The target is a DUF4288 domain-containing protein from Bacillota: MRNKEQELAWQKVIEACIEDVKHHFTDIQQAVEFGWYIQSDNYFVSYIFATDAQLKAAQQSGLTEQINSYHREQLIKRHYPIEGIKDCTFASQEECDREFGGNWYYYFK

The starting nanobody, numbered sequentially along its chain, is: QLQLVESGGGLVQAGGSMRLSCAASGTFYLYLMGWHRQAPGKQRELVAKIVYSIPTYDDSVKGRFTISRDNTKNTVYLQMNSLKVEDTAVYYCAAARSVFSKTYYWGQGTQVTVSS

Structure prediction before any mutation:
Amino acid sequence: MRNKEQELAWQKVIEACIEDVKHHFTDIQQAVEFGWYIQSDNYFVSYIFATDAQLKAAQQSGLTEQINSYHREQLIKRHYPIEGIKDCTFASQEECDREFGGNWYYYFK
Amino acid sequence: QLQLVESGGGLVQAGGSMRLSCAASGTFYLYLMGWHRQAPGKQRELVAKIVYSIPTYDDSVKGRFTISRDNTKNTVYLQMNSLKVEDTAVYYCAAARSVFSKTYYWGQGTQVTVSS
């Protein structure tokens, strides 16, 4: 049986990883996280660039690949369960604002 | 606006090979990309999907089809080998922004016809 203490511990590791990544990669404006930590893999992390152009440049240059590698490394370093260590994804604030009125829930829905 | 553009379809003889491509227009990063197909009189069915680097295949195509992606170009590929007449269908590129998404983005489709 899953318990609330373990779910909260996994969530805090994901939050700490997000802070590691944001600190290391200053191009990232913010992060969006959704998750039910009933299982270690039942979550989603997206790192947000301010503009479409910044995201496109990061994607084309391989920066998004570097961010993903660092993200996974931080989860390993922080002893997140291996079966729950997943790739992050990326988005731009401009697109969310333009298409979804800034609502990240609908952006990823 | 996000658009998916398929290419590579056509006529091929049974036992042959074909490669489909799908490029996403715009600057969007897509978490999930994949292929579905719809044969005449049948419902659209999943063929293959790839979440970042991890592929998943329908049992009917395992060992014959390979999905891959180029994240720097927002492009997904479907290499189809050992084609059978029952692979004849319209193939649709699909994409989603997350694995939790209920809304998929679809291409217009590309016809694949396998003749005996």

All structures and outcomes here are computed predictions, and none has been confirmed by experiment.

Trial 1 makes the substitution L30→I in CDR1, and the complex shows greatly improved predicted binding. The leucine has no steady partner, while the isoleucine grazes target L55, F90, A91, E95 and Y107. The pose shifts: binder Y29 reaches target L55, and binder V51 and Y52 engage target D87 and the E65 backbone, although some CDR1 packing is lost. The β-branched side chain probably helps more by reseating the binder than through its own light contacts. This variant becomes the template for the next substitution.

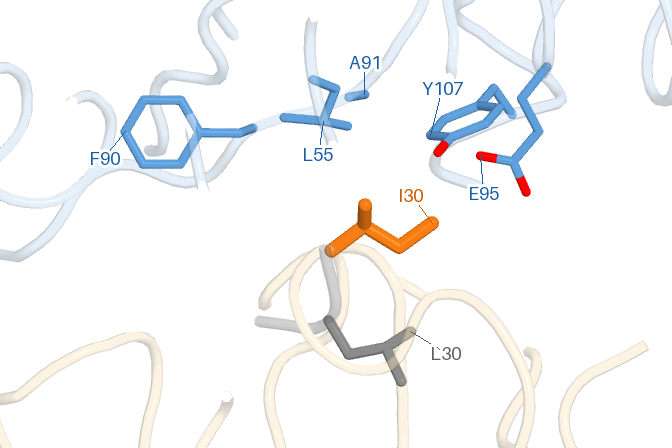
L30→I beside target L55, F90, A91, E95 and Y107, with the old side chain gray, the new one orange and target residues blue. In every panel, a dashed line is a polar contact in that particular model; only those that persist from model to model count as bonds in the text.

For S53→H in CDR2, trial 2, the model expects binding to fall sharply. The serine hydrogen-bonds to target R72 and D87, and its backbone also bonds to D87. Histidine keeps none of this and only brushes target E65, while the pose moves and the neighbouring contacts gained with I30 disappear. The ring is probably too bulky for a polar site that suits a small hydroxyl. The template keeps S53.

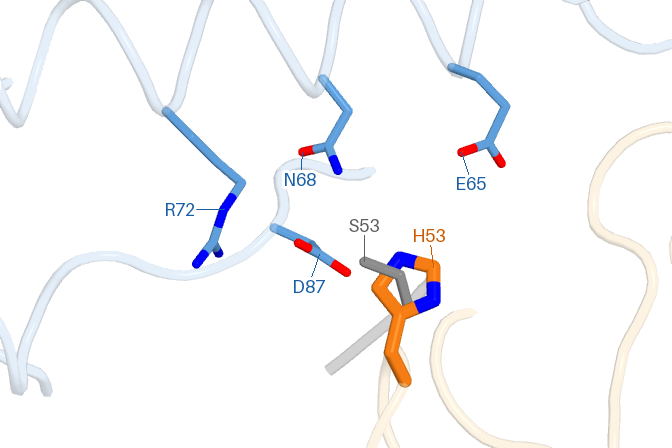
S53→H with target E65, N68, R72 and D87.

In trial 3, the CDR3 variant F100→S is predicted to bind far less tightly than the template. The binder's phenylalanine lies against target F34, W36, N42, Y43 and F44, a largely aromatic patch. Serine offers almost no nonpolar surface, and in the shifted pose it merely skims target F108 and K109. Losing the ring's packing is the likely cost, and F100 stays.

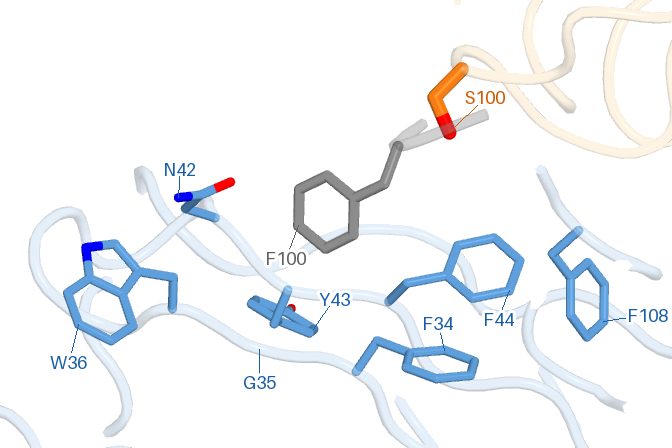
Binder F100→S with target F34, W36, N42, Y43, F44 and F108.

Following S53→R in trial 4, the complex shows severely impaired predicted binding. The model cannot place this variant reliably, so there are no new contacts to read. Arginine might seem a good partner for target D87, but it is long and would bring positive charge close to target R72. As histidine also fares badly, size is the simpler shared explanation. Serine is retained.

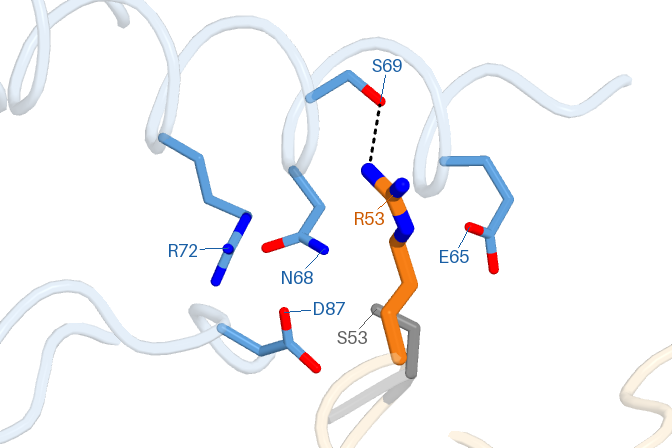
S53→R with target E65, N68, S69, R72 and D87.

For binder F100→N, trial 5, the model expects a steep fall in binding. Asparagine keeps only a glancing contact with target N42 and gives up the aromatic residues around it. The binder shifts, with CDR1 gaining contacts at target T89 and F90 while CDR2 loses bonds to E65 and D87. A polar amide apparently replaces the ring no better than a hydroxyl does, and the template is unchanged.

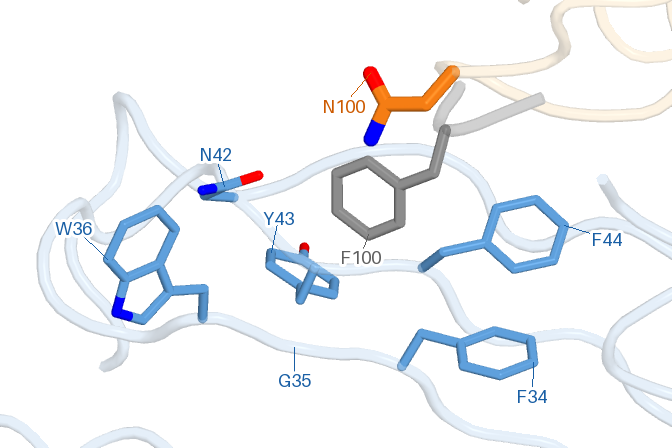
Binder F100→N with target F34, W36, N42, Y43 and F44.

Trial 6 combines Y52→M and I54→L in CDR2, and this variant is predicted to bind more tightly than the template. Methionine gives up the tyrosine's hydrogen bond to the target E65 backbone, but keeps the packing against E65, D87 and F90 and adds T64 and N68. Leucine rests on target K86 and D87 as isoleucine does, though here it misses R72. Both positions keep their backbone bonds to D87. The flexible methionine may fit this surface better, but this trial cannot separate the substitutions. Both are carried forward.

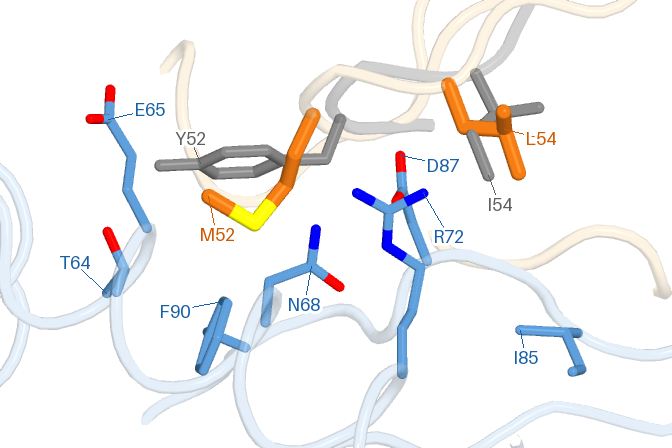
Y52→M and I54→L with target T64, E65, N68, R72, D87 and F90.

Following T103→K in CDR3, trial 7, the modelled complex shows improved binding. Threonine and lysine alike make only marginal contact with target K109, so the local contacts do not explain the gain. Binder R97 acquires a hydrogen bond to target Y107, which may point to an indirect effect on the loop. K103 joins the template.

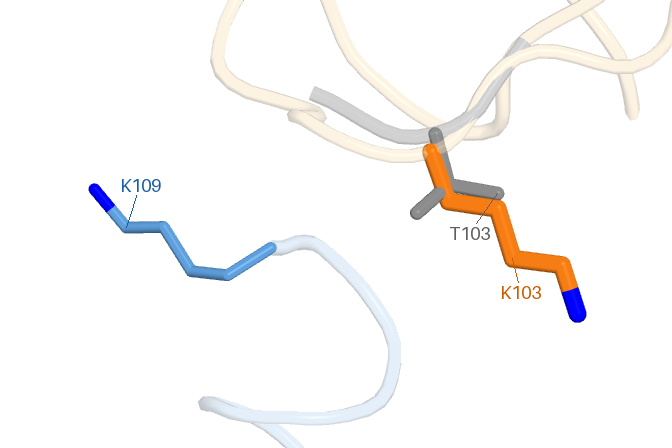
T103→K beside target K109.

For S101→R in CDR3, trial 8, binding is expected to fall. Serine hydrogen-bonds to the backbone of target F108. Arginine bonds instead to the backbone of target Y106 and Y107 and lies along F108 and K109. These contacts look reasonable and do not account for the loss, though ordering a long, flexible side chain may cost more than they return. The template keeps S101.

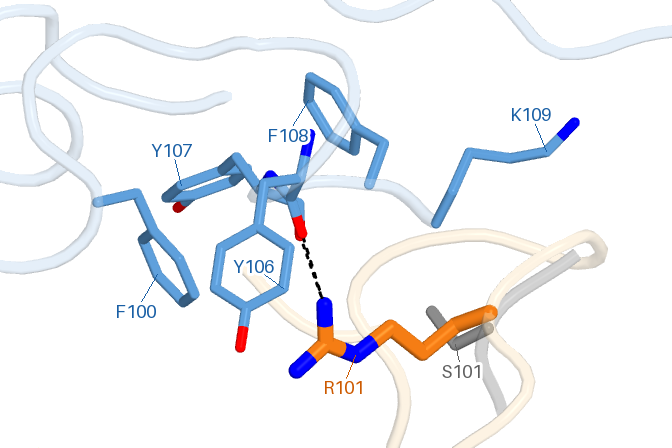
S101→R with target F100, Y106, Y107, F108 and K109.

The M52→H variant of trial 9 is predicted to bind less tightly than the template. Histidine preserves most of the methionine's contacts but loses target E65. Its neighbours suffer too: binder S53 loses a hydrogen bond to target D87, and binder L54 no longer packs against target K86 and D87. The rigid ring seems to disturb the way this stretch of CDR2 lies, and methionine remains.

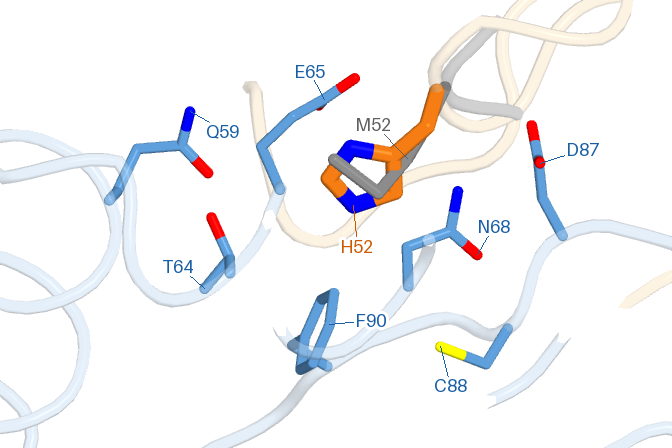
M52→H with target T64, E65, N68, D87 and F90.

Following S101→D in trial 10, predicted binding is greatly impaired. The bond to the target F108 backbone is gone, aspartate finds no lasting partner, and the binder adopts a different pose. If the serine donates its hydrogen bond to a carbonyl, a carboxylate could not take over that role. The substitution is dropped.

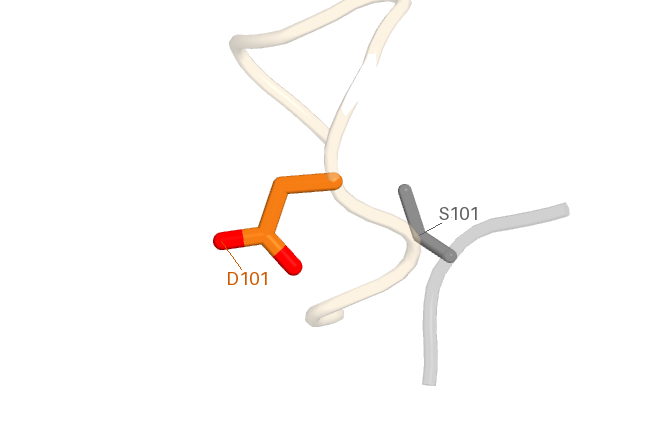
S101→D, with the old binder laid onto the new pose.

Trial 11 repeats binder F100→S, now on the template carrying M52, L54 and K103, and the model expects binding to fall a long way. The ring here packs against target F34, N42, Y43 and F44, and without it no dependable pose emerges. The intervening gains evidently cannot make up for its absence, so F100 is kept.

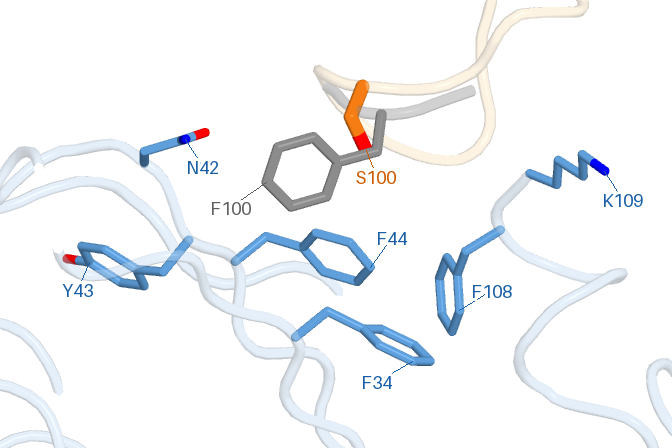
Binder F100→S with target F34, N42, Y43, F44, F108 and K109.

In trial 12, the CDR1 variant Y31→W binds less tightly than the template in the prediction. Tyrosine only brushes target E95, and tryptophan adds little beyond a light touch on Y107. Nearby, binder F28 gains target K56 and binder Y29 trades target Q59 for E95, while binder R97 loses its hydrogen bond to target Y107. The larger ring may be crowding the arginine's site. Y31 stays.

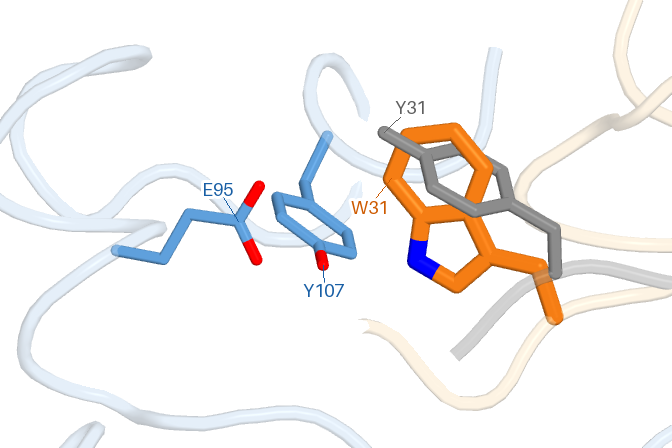
Y31→W with target E95 and Y107.

Following L54→T in CDR2 and R97→I in CDR3, trial 13, the complex shows much weaker predicted binding. In the template, L54 contacts target R72, K86 and D87, whereas threonine holds on to nothing consistently. Binder R97 forms a salt bridge with target E95 and lies against the target's F100, Y107 and F108. Isoleucine has no charge for that bridge and only grazes target T89, Y107 and F108. With both loops affected and the pose shifted, the loss cannot be assigned to either substitution, and neither is kept.

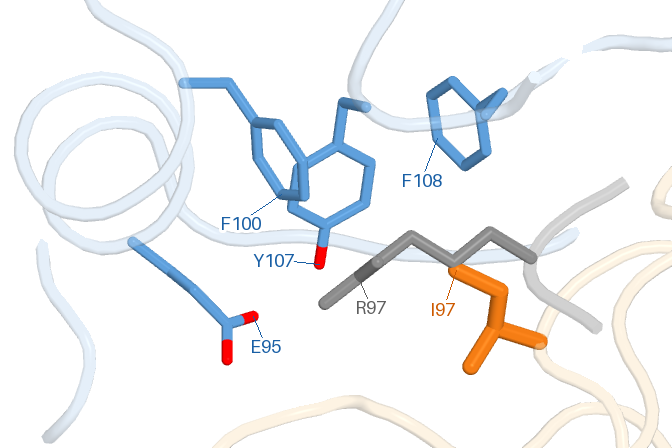
R97→I with target E95, F100, Y107 and F108.

For M52→Y, which restores the starting residue in trial 14, the model expects a large fall in binding. Of the methionine's partners, tyrosine retains only target D87. The pose moves, and binder S53 loses its bond to target R72. Methionine is therefore clearly preferred alongside L54 and K103, and it stays. Since tyrosine makes fuller contact in an earlier template, its fit probably depends on the surrounding residues.

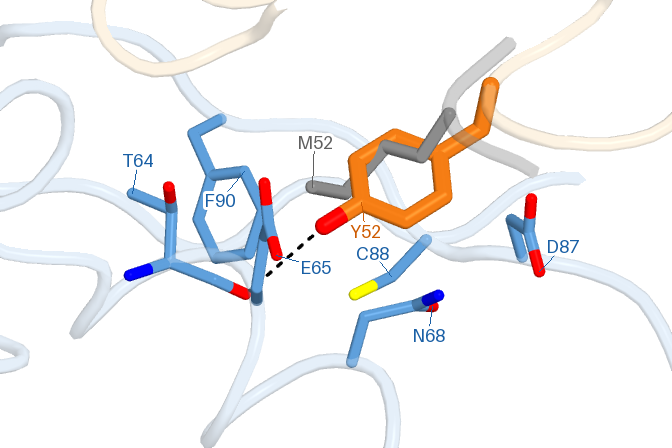
M52→Y with target T64, E65, N68, D87, C88 and F90.

Trial 15 pairs M52→S with S98→L in CDR3, and the variant is predicted to bind far less tightly than the template. Its placement is too uncertain to interpret. Serine is presumably too short to span the methionine's surface, while leucine lacks the hydroxyl of S98, a residue that sits against target F44 and F108 and bonds to the F108 backbone. Either change could be responsible, and both are discarded.

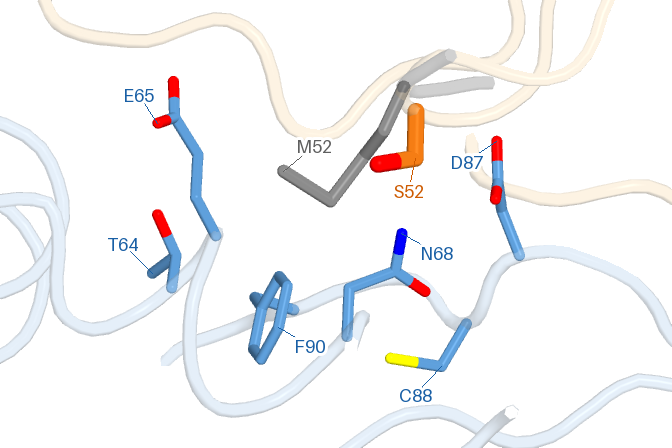
M52→S, with the variant laid onto the earlier design's pose, beside target T64, E65, N68, D87 and F90.

Following Y29→T in CDR1, trial 16, computed binding is badly impaired. The tyrosine rests against target L55 and Q59, and the threonine variant yields no trustworthy pose. A short, branched side chain probably cannot reach the surface that the ring covers. The template retains Y29.

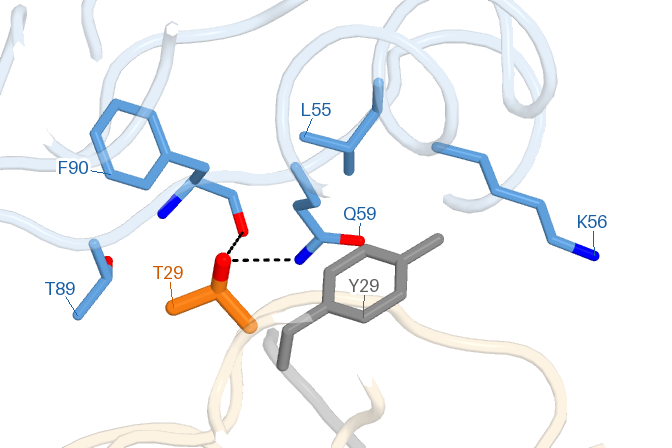
Y29→T with target L55, K56, Q59, T89 and F90.

For R97→T with F100→N in the binder's CDR3, trial 17, the model expects binding to fall. Threonine loses the salt bridge to target E95 and has no stable contact. Asparagine leaves the patch around target F44 for the target's F100 and Y107, bonding to the Y107 backbone. As the pose shifts, binder I30 and framework N71 engage target Q59, while CDR2 loses bonds to target R72 and D87. The penalty is milder than for F100→N alone, perhaps owing to this reseating, but the templates differ, so T97 cannot be credited. Neither substitution is adopted.

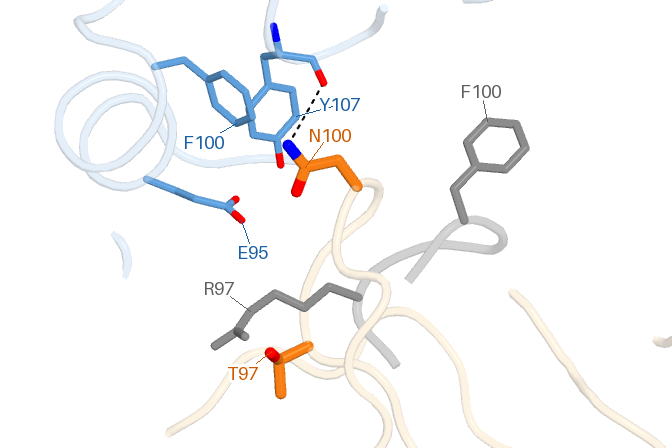
Binder R97→T and F100→N, with the old binder laid onto the new pose, beside target E95, F100 and Y107.

The best-ranked variant is the template from trial 7, which carries L30→I, Y52→M, I54→L and T103→K. Its interface is confidently modelled, and it is predicted to bind far better than the starting nanobody.

Its sequence is: QLQLVESGGGLVQAGGSMRLSCAASGTFYIYLMGWHRQAPGKQRELVAKIVMSLPTYDDSVKGRFTISRDNTKNTVYLQMNSLKVEDTAVYYCAAARSVFSKKYYWGQGTQVTVSS

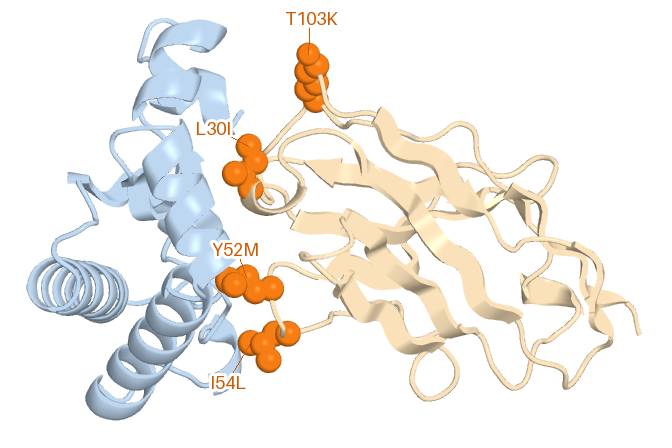
The whole final complex, with the target pale blue, the binder pale orange and the side chains that differ from the start as orange spheres.

The predictions favor a binder that holds this target through CDR2 and CDR3, with support from CDR1. In CDR2, the backbone of residues 52 to 54 hydrogen-bonds to target D87, with binder V51 packed alongside. Position 52 does best with flexible methionine rather than histidine or tyrosine, and position 53 with a small serine that bonds to target R72 and D87. Leucine fits at 54, although it is never tested alone.

In CDR3, the model favors an aromatic ring at binder position 100, against target F34, Y43 and F44, and serine at 101 to meet the target F108 backbone. Binder S98 bonds to that same backbone, and binder R97 pairs with target E95, though the evidence for both comes from paired substitutions. Lysine at 103 and, in CDR1, isoleucine at 30 appear to help indirectly, while tyrosine at 29 covers target L55 and Q59.

The changes to avoid, by these predictions, are bulky or charged replacements for the binder's serines at 53 and 101, small polar residues in place of its rings at 29 and 100, and a larger ring at 31. Extra contacts deserve caution whenever they come with a shift that loosens CDR2 from target D87.